# Fitting a nanobody to a KstR2 repressor domain

How does one binder satisfy a surface that is both charged and greasy? The target, a Thermobifida HTH-type transcriptional repressor KstR2 C-terminal domain-containing protein, presents helices on which acids and arginines lie near nonpolar side chains. Covering nonpolar surface is favorable, but burying a charge without a partner is costly.

Target sequence: MPDRIGDNVEEHLHEVAVDVVVRTLVEPEEVAEHDRRRYRALFHALIEHGQRTGVFASRVSGDLVADFYLGSVRSLGVWCRPEAEDAPASIGQHYARRLLEGLRADAVGAR

Starting nanobody: QVQLQESGGGLVQSGGSLRLSCAASRNIDDILAIGWYRQAPGNQRELVASIFISGRTRYVDSVKGRFTISRDIAENTVYLQMNSLNPEDTAVYYCKGLIYEDGDFYYYWGKGTQVTVSS

All structures here are modeled, so every binding effect is a prediction rather than a measurement. Each variant is built on the template, the best design so far, and every replacement is in the binder.

## p.Tyr100Met + p.Tyr106Asp

Problem: In CDR3, Tyr100 rests on target Leu42 and Ala45, while Tyr106 has no lasting contact. What do methionine and aspartate change?

Solution: The variant comes out ahead in the prediction and becomes the template. The pose shifts, and Met100 additionally reaches target Leu46 and His49, while Asp106 stays unengaged. A flexible nonpolar chain may suit this patch, though neither replacement is isolated.

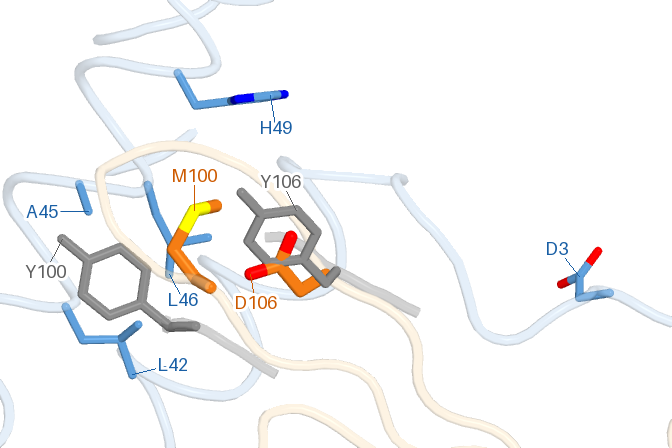
p.Tyr100Met + p.Tyr106Asp, old side chains gray and new ones orange, with target Asp3, Leu42, Ala45, Leu46 and His49 in blue. Dashes in these pictures mark polar contacts in a single prediction; the text counts only contacts that most of the models share.

## p.Ser54His + p.Met100Asp

Problem: CDR2's Ser54 hydrogen-bonds to target Glu15 and touches Asp19, while binder Met100 covers the nonpolar patch. Can histidine and aspartate substitute?

Solution: This pair comes out far behind in the prediction, with no reliable pose. Crowding at 54 or a buried charge at 100 could be responsible.

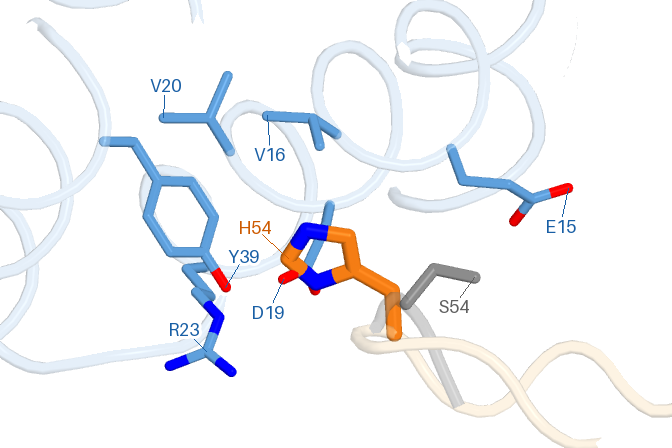
p.Ser54His laid onto the earlier pose, near target Glu15 and Asp19.

## p.Ser54Arg

Problem: Ser54 lies against two target acids, Glu15 and Asp19. How does a positive arginine fare?

Solution: It comes out far behind in the prediction and finds no dependable placement. Small size probably matters more here than complementary charge.

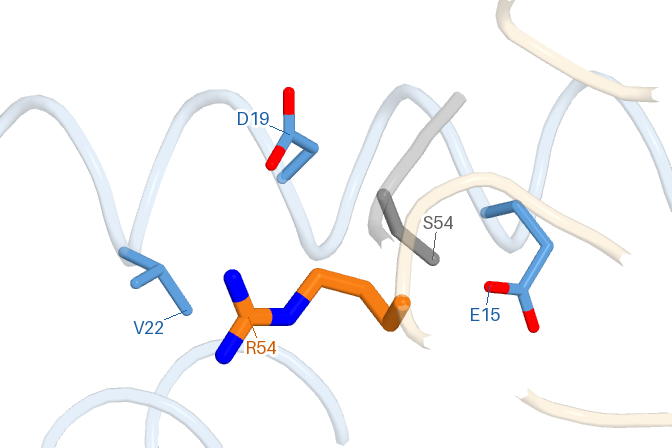
p.Ser54Arg with target Glu15, Asp19 and Val22.

## p.Ile34Met

Problem: Ile34 in CDR1 only grazes target Ile5. Does methionine make a difference?

Solution: In the prediction, the variant comes out far behind. Met34 holds no contact, the pose moves, and binder Asp29 loses its salt bridges to target Arg23 and Arg38. The effect seems indirect, perhaps through loop positioning.

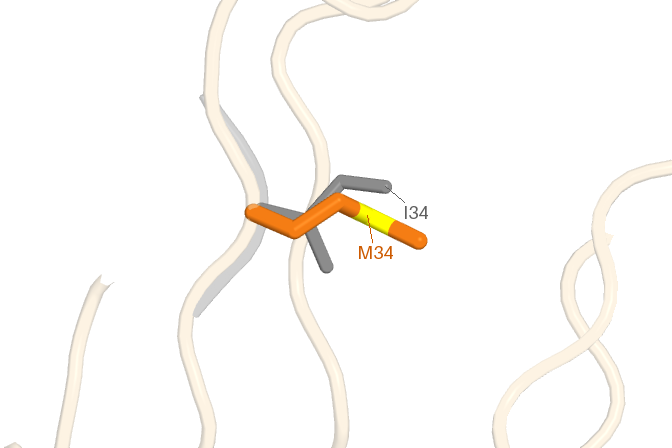
p.Ile34Met, with the old binder laid onto the new pose.

## p.Asp29Ser + p.Met100Phe

Problem: CDR1's Asp29 pairs with target Arg23 and Arg38, and binder Met100 touches target Leu42, Ala45, Leu46 and His49. What follows from serine and phenylalanine?

Solution: Together they come out ahead in the prediction and are carried forward. Ser29 hydrogen-bonds to target Arg23 and makes a backbone hydrogen bond with Tyr39. Binder Phe100 keeps methionine's partners, possibly covering them more rigidly, but the credit cannot be divided.

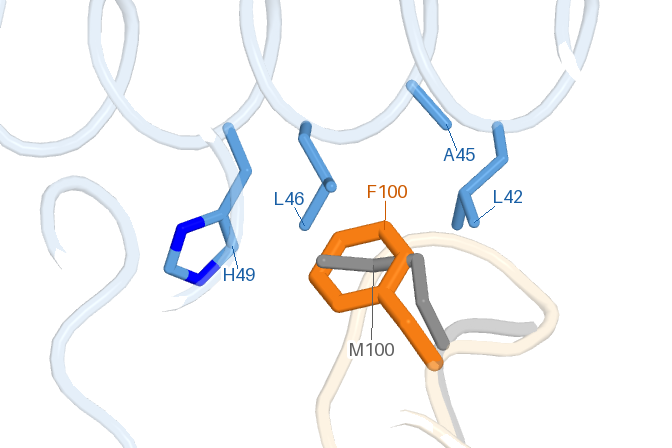
p.Met100Phe with target Leu42, Ala45, Leu46 and His49.

## p.Ile34Met on the Ser29 template

Problem: Ile34 still just brushes target Ile5. What does methionine do in this setting?

Solution: It comes out about level in the prediction and is not kept. Met34 brushes the same residue. Its earlier cost may have depended on binder Asp29's salt bridges, which this template lacks.

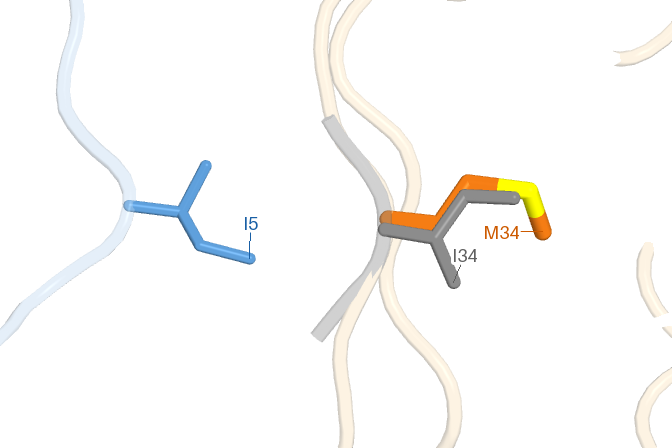
p.Ile34Met beside target Ile5.

## p.Asp30Tyr

Problem: Asp30 in CDR1 forms a salt bridge with target Arg38. Can tyrosine take over?

Solution: Tyrosine comes out far behind in the prediction. It lies against Arg38 and hydrogen-bonds to its backbone, while binder Phe100 loses target Leu46 and His49. Neutral contacts apparently cannot repay the lost charge pair.

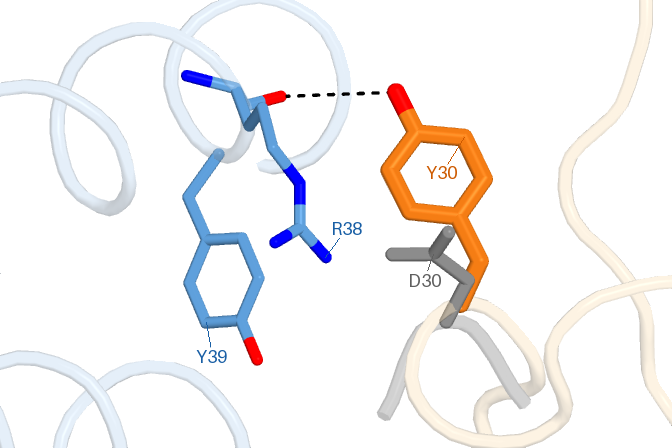
p.Asp30Tyr with target Arg38 and Tyr39.

## p.Ile53Leu

Problem: CDR2's Ile53 nestles against target Glu15, Val16 and Tyr39. Is its isomer interchangeable?

Solution: The prediction has leucine coming out far behind. Leu53 merely skims target Leu42, suggesting that the fit depends on where the side chain branches.

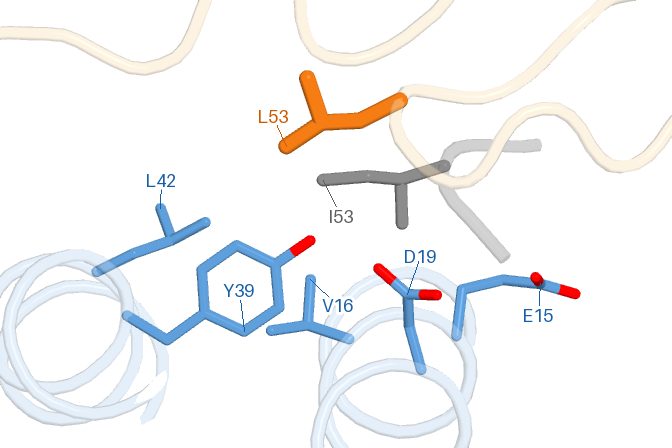
p.Ile53Leu with target Glu15, Val16, Tyr39 and Leu42.

## p.Ile53Gly

Problem: What if glycine replaces Ile53 against target Glu15, Val16 and Tyr39?

Solution: This variant comes out far behind in the prediction, without a trustworthy pose. Glycine likely removes needed packing and loosens the loop.

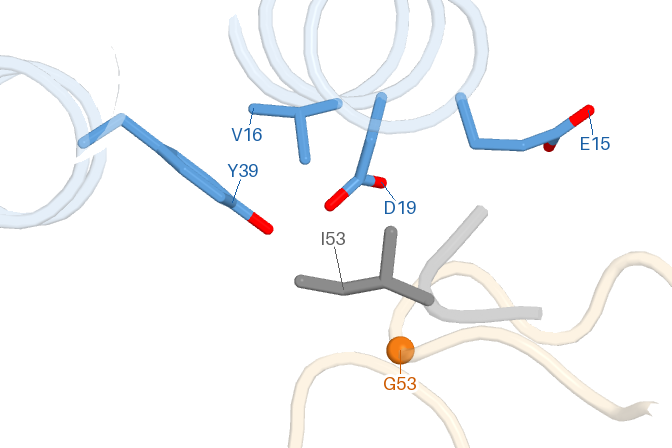
p.Ile53Gly with target Glu15, Val16, Asp19 and Tyr39.

## p.Arg56Lys + p.Gly103Tyr

Problem: CDR2's Arg56 pairs with target Glu11 and Glu15, and CDR3's Gly103 makes a backbone hydrogen bond with target Arg52. How do lysine and tyrosine compare?

Solution: They come out roughly even in the prediction, so the template stands. Lys56 retains the bridge to target Glu15 and Tyr103 the backbone bond, which may be enough.

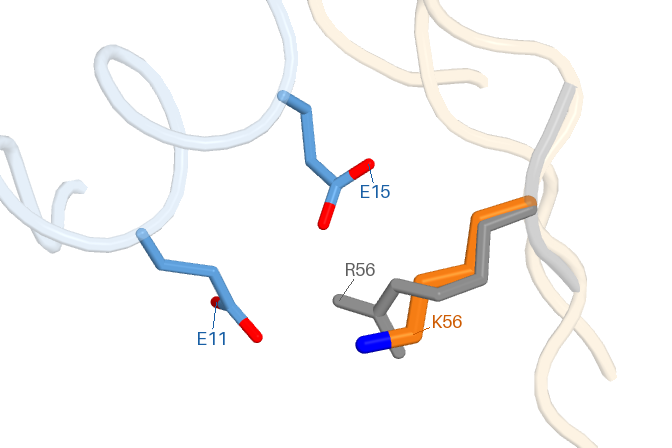
p.Arg56Lys with target Glu11 and Glu15.

## p.Ala33Val

Problem: Ala33 in CDR1 touches target Ile5. What does the bulkier valine do?

Solution: The prediction is essentially a tie, and alanine stays. Val33 touches target His12 instead, apparently an even trade.

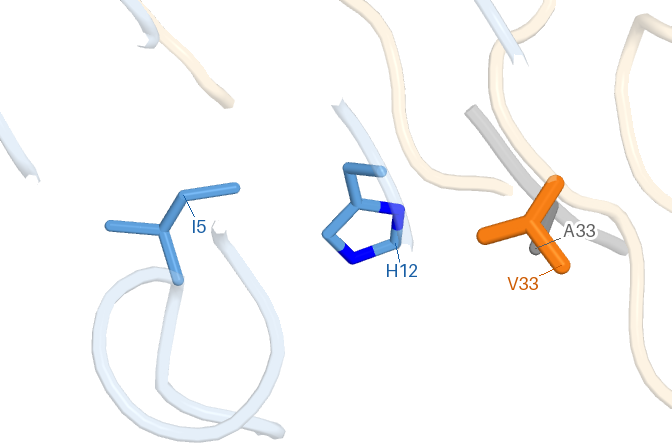
p.Ala33Val with target Ile5 and His12.

## p.Phe105Asn

Problem: CDR3's Phe105 contacts target Asp7, Val9, His12, Leu46 and His49. Does asparagine suit these mixed surroundings?

Solution: Asparagine comes out far behind in the prediction, and no convincing pose emerges. A small amide probably cannot fill the space the ring occupies.

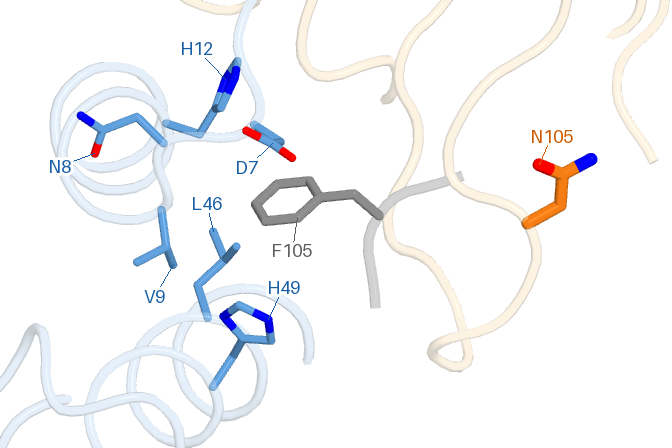
p.Phe105Asn laid onto the earlier pose, with target Val9, His12, Leu46 and His49.

## p.Ala33His

Problem: Ala33 still sits against target Ile5. What happens with histidine?

Solution: Histidine comes out ahead in the prediction and joins the template. His33 meets target His12 in a shifted pose, and binder Leu32 moves from that residue to target Leu42. Valine reaches the same partner without gain, so the ring's shape or polarity may matter.

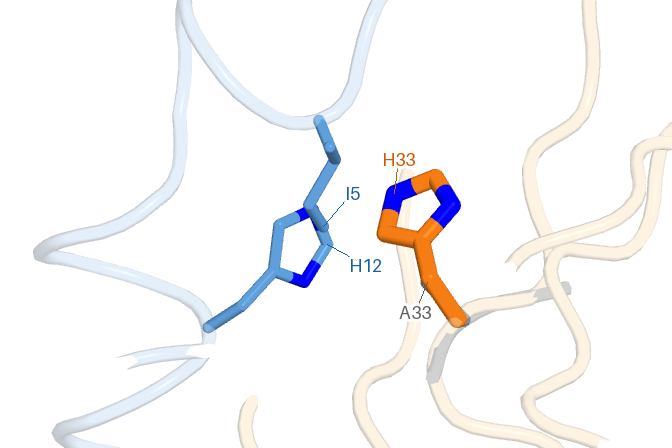
p.Ala33His with target Ile5 and His12.

## p.Ile53Gly + p.Arg56His

Problem: Ile53 now touches target Val16 and Asp19, and binder Arg56 leans on target Glu15. How do glycine and histidine fare?

Solution: In the prediction they come out far behind. His56 hydrogen-bonds to target Glu15, but Gly53 has no stable partner, the pose shifts, and binder Asp30 loses its salt bridge. Glycine's earlier result makes it the likelier cause.

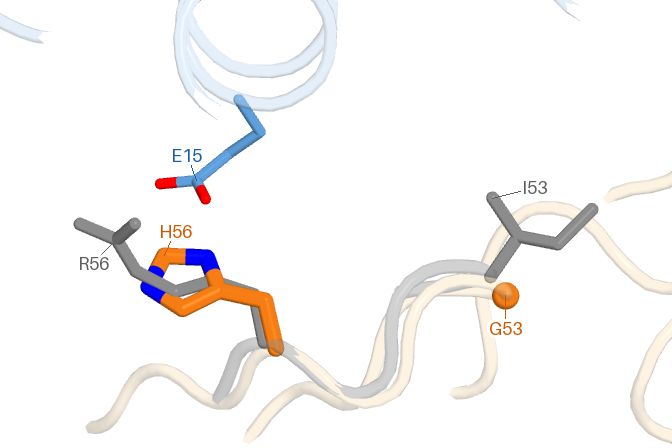
p.Ile53Gly + p.Arg56His near target Glu15, with the old binder laid onto the new pose.

## p.Phe100Val

Problem: Phe100 covers target Ala41, Leu42 and Ala45. What does a smaller nonpolar side chain do?

Solution: Valine comes out behind in the prediction. It keeps target Leu42 and Ala45 but misses Ala41, suggesting that this patch rewards broader coverage.

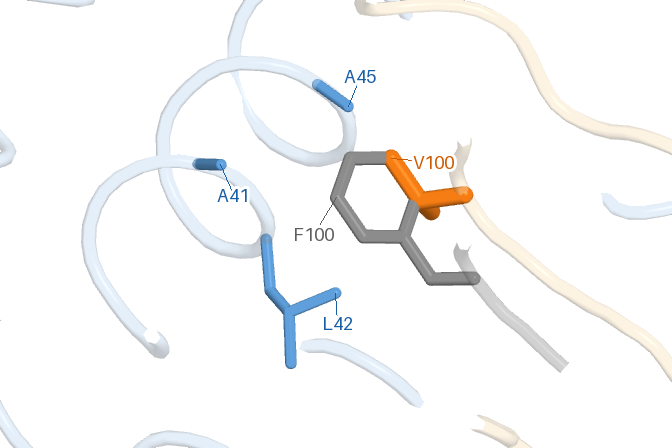
p.Phe100Val with target Ala41, Leu42 and Ala45.

## p.Ile53Val + p.Arg58Leu

Problem: Ile53 touches target Val16 and Asp19, while CDR2's Arg58 forms a salt bridge with target Glu11. What do valine and leucine bring?

Solution: The combination comes out far behind in the prediction. Val53 keeps both partners, whereas Leu58 hardly reaches target Glu11. The lost bridge is a plausible cause, though it is not tested alone.

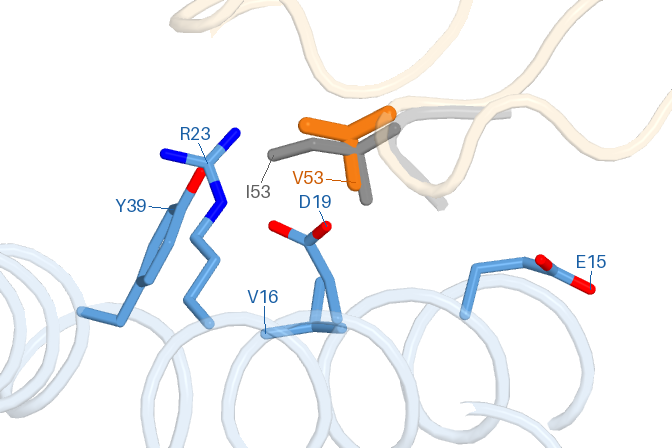
p.Ile53Val with target Val16, Asp19 and their neighbors.

## p.Phe52Tyr + p.Phe100Tyr

Problem: CDR2's Phe52 lies across target Glu11, His12 and Glu15, and binder Phe100 across target Ala41, Leu42 and Ala45. What does adding a hydroxyl to each do?

Solution: The variant comes out behind in the prediction. Both rings keep their partners, and Tyr52 adds a hydrogen bond to target Glu11, so the contacts do not explain the result.

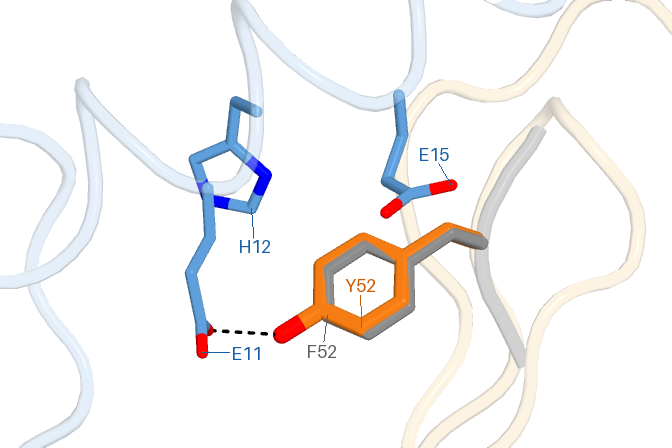
p.Phe52Tyr with target Glu11, His12 and Glu15.

## What this target wants

The best design carries p.Asp29Ser + p.Ala33His + p.Tyr100Phe + p.Tyr106Asp. It comes out far ahead of the start in the prediction, with a confidently modeled interface.

Final nanobody: QVQLQESGGGLVQSGGSLRLSCAASRNISDILHIGWYRQAPGNQRELVASIFISGRTRYVDSVKGRFTISRDIAENTVYLQMNSLNPEDTAVYYCKGLIFEDGDFDYYWGKGTQVTVSS

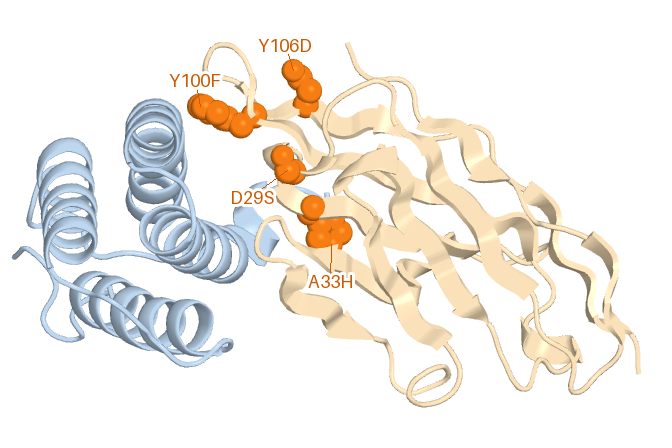
The final complex, target pale blue and binder pale orange, with side chains that differ from the start as orange spheres.

The predictions favor large nonpolar side chains, here phenylalanines, at binder positions 100 and 105, over the target's Leu42 and Ala45 patch. Along the acidic helix, they favor binder His33 against target His12, binder Ile53 against target Val16, and a small hydrogen-bonding serine at 54 beside target Glu15, with binder Phe52 lying alongside. Charges are best left paired: binder Asp30 with target Arg38 and, less certainly, binder Arg58 with target Glu11.

They argue against bulk at 54, leucine or glycine at 53, smaller side chains at 100 or 105, and giving up the acid at 30. Even position 34, with hardly any target contact, calls for care, because methionine's predicted effect there depends on the rest of the binder.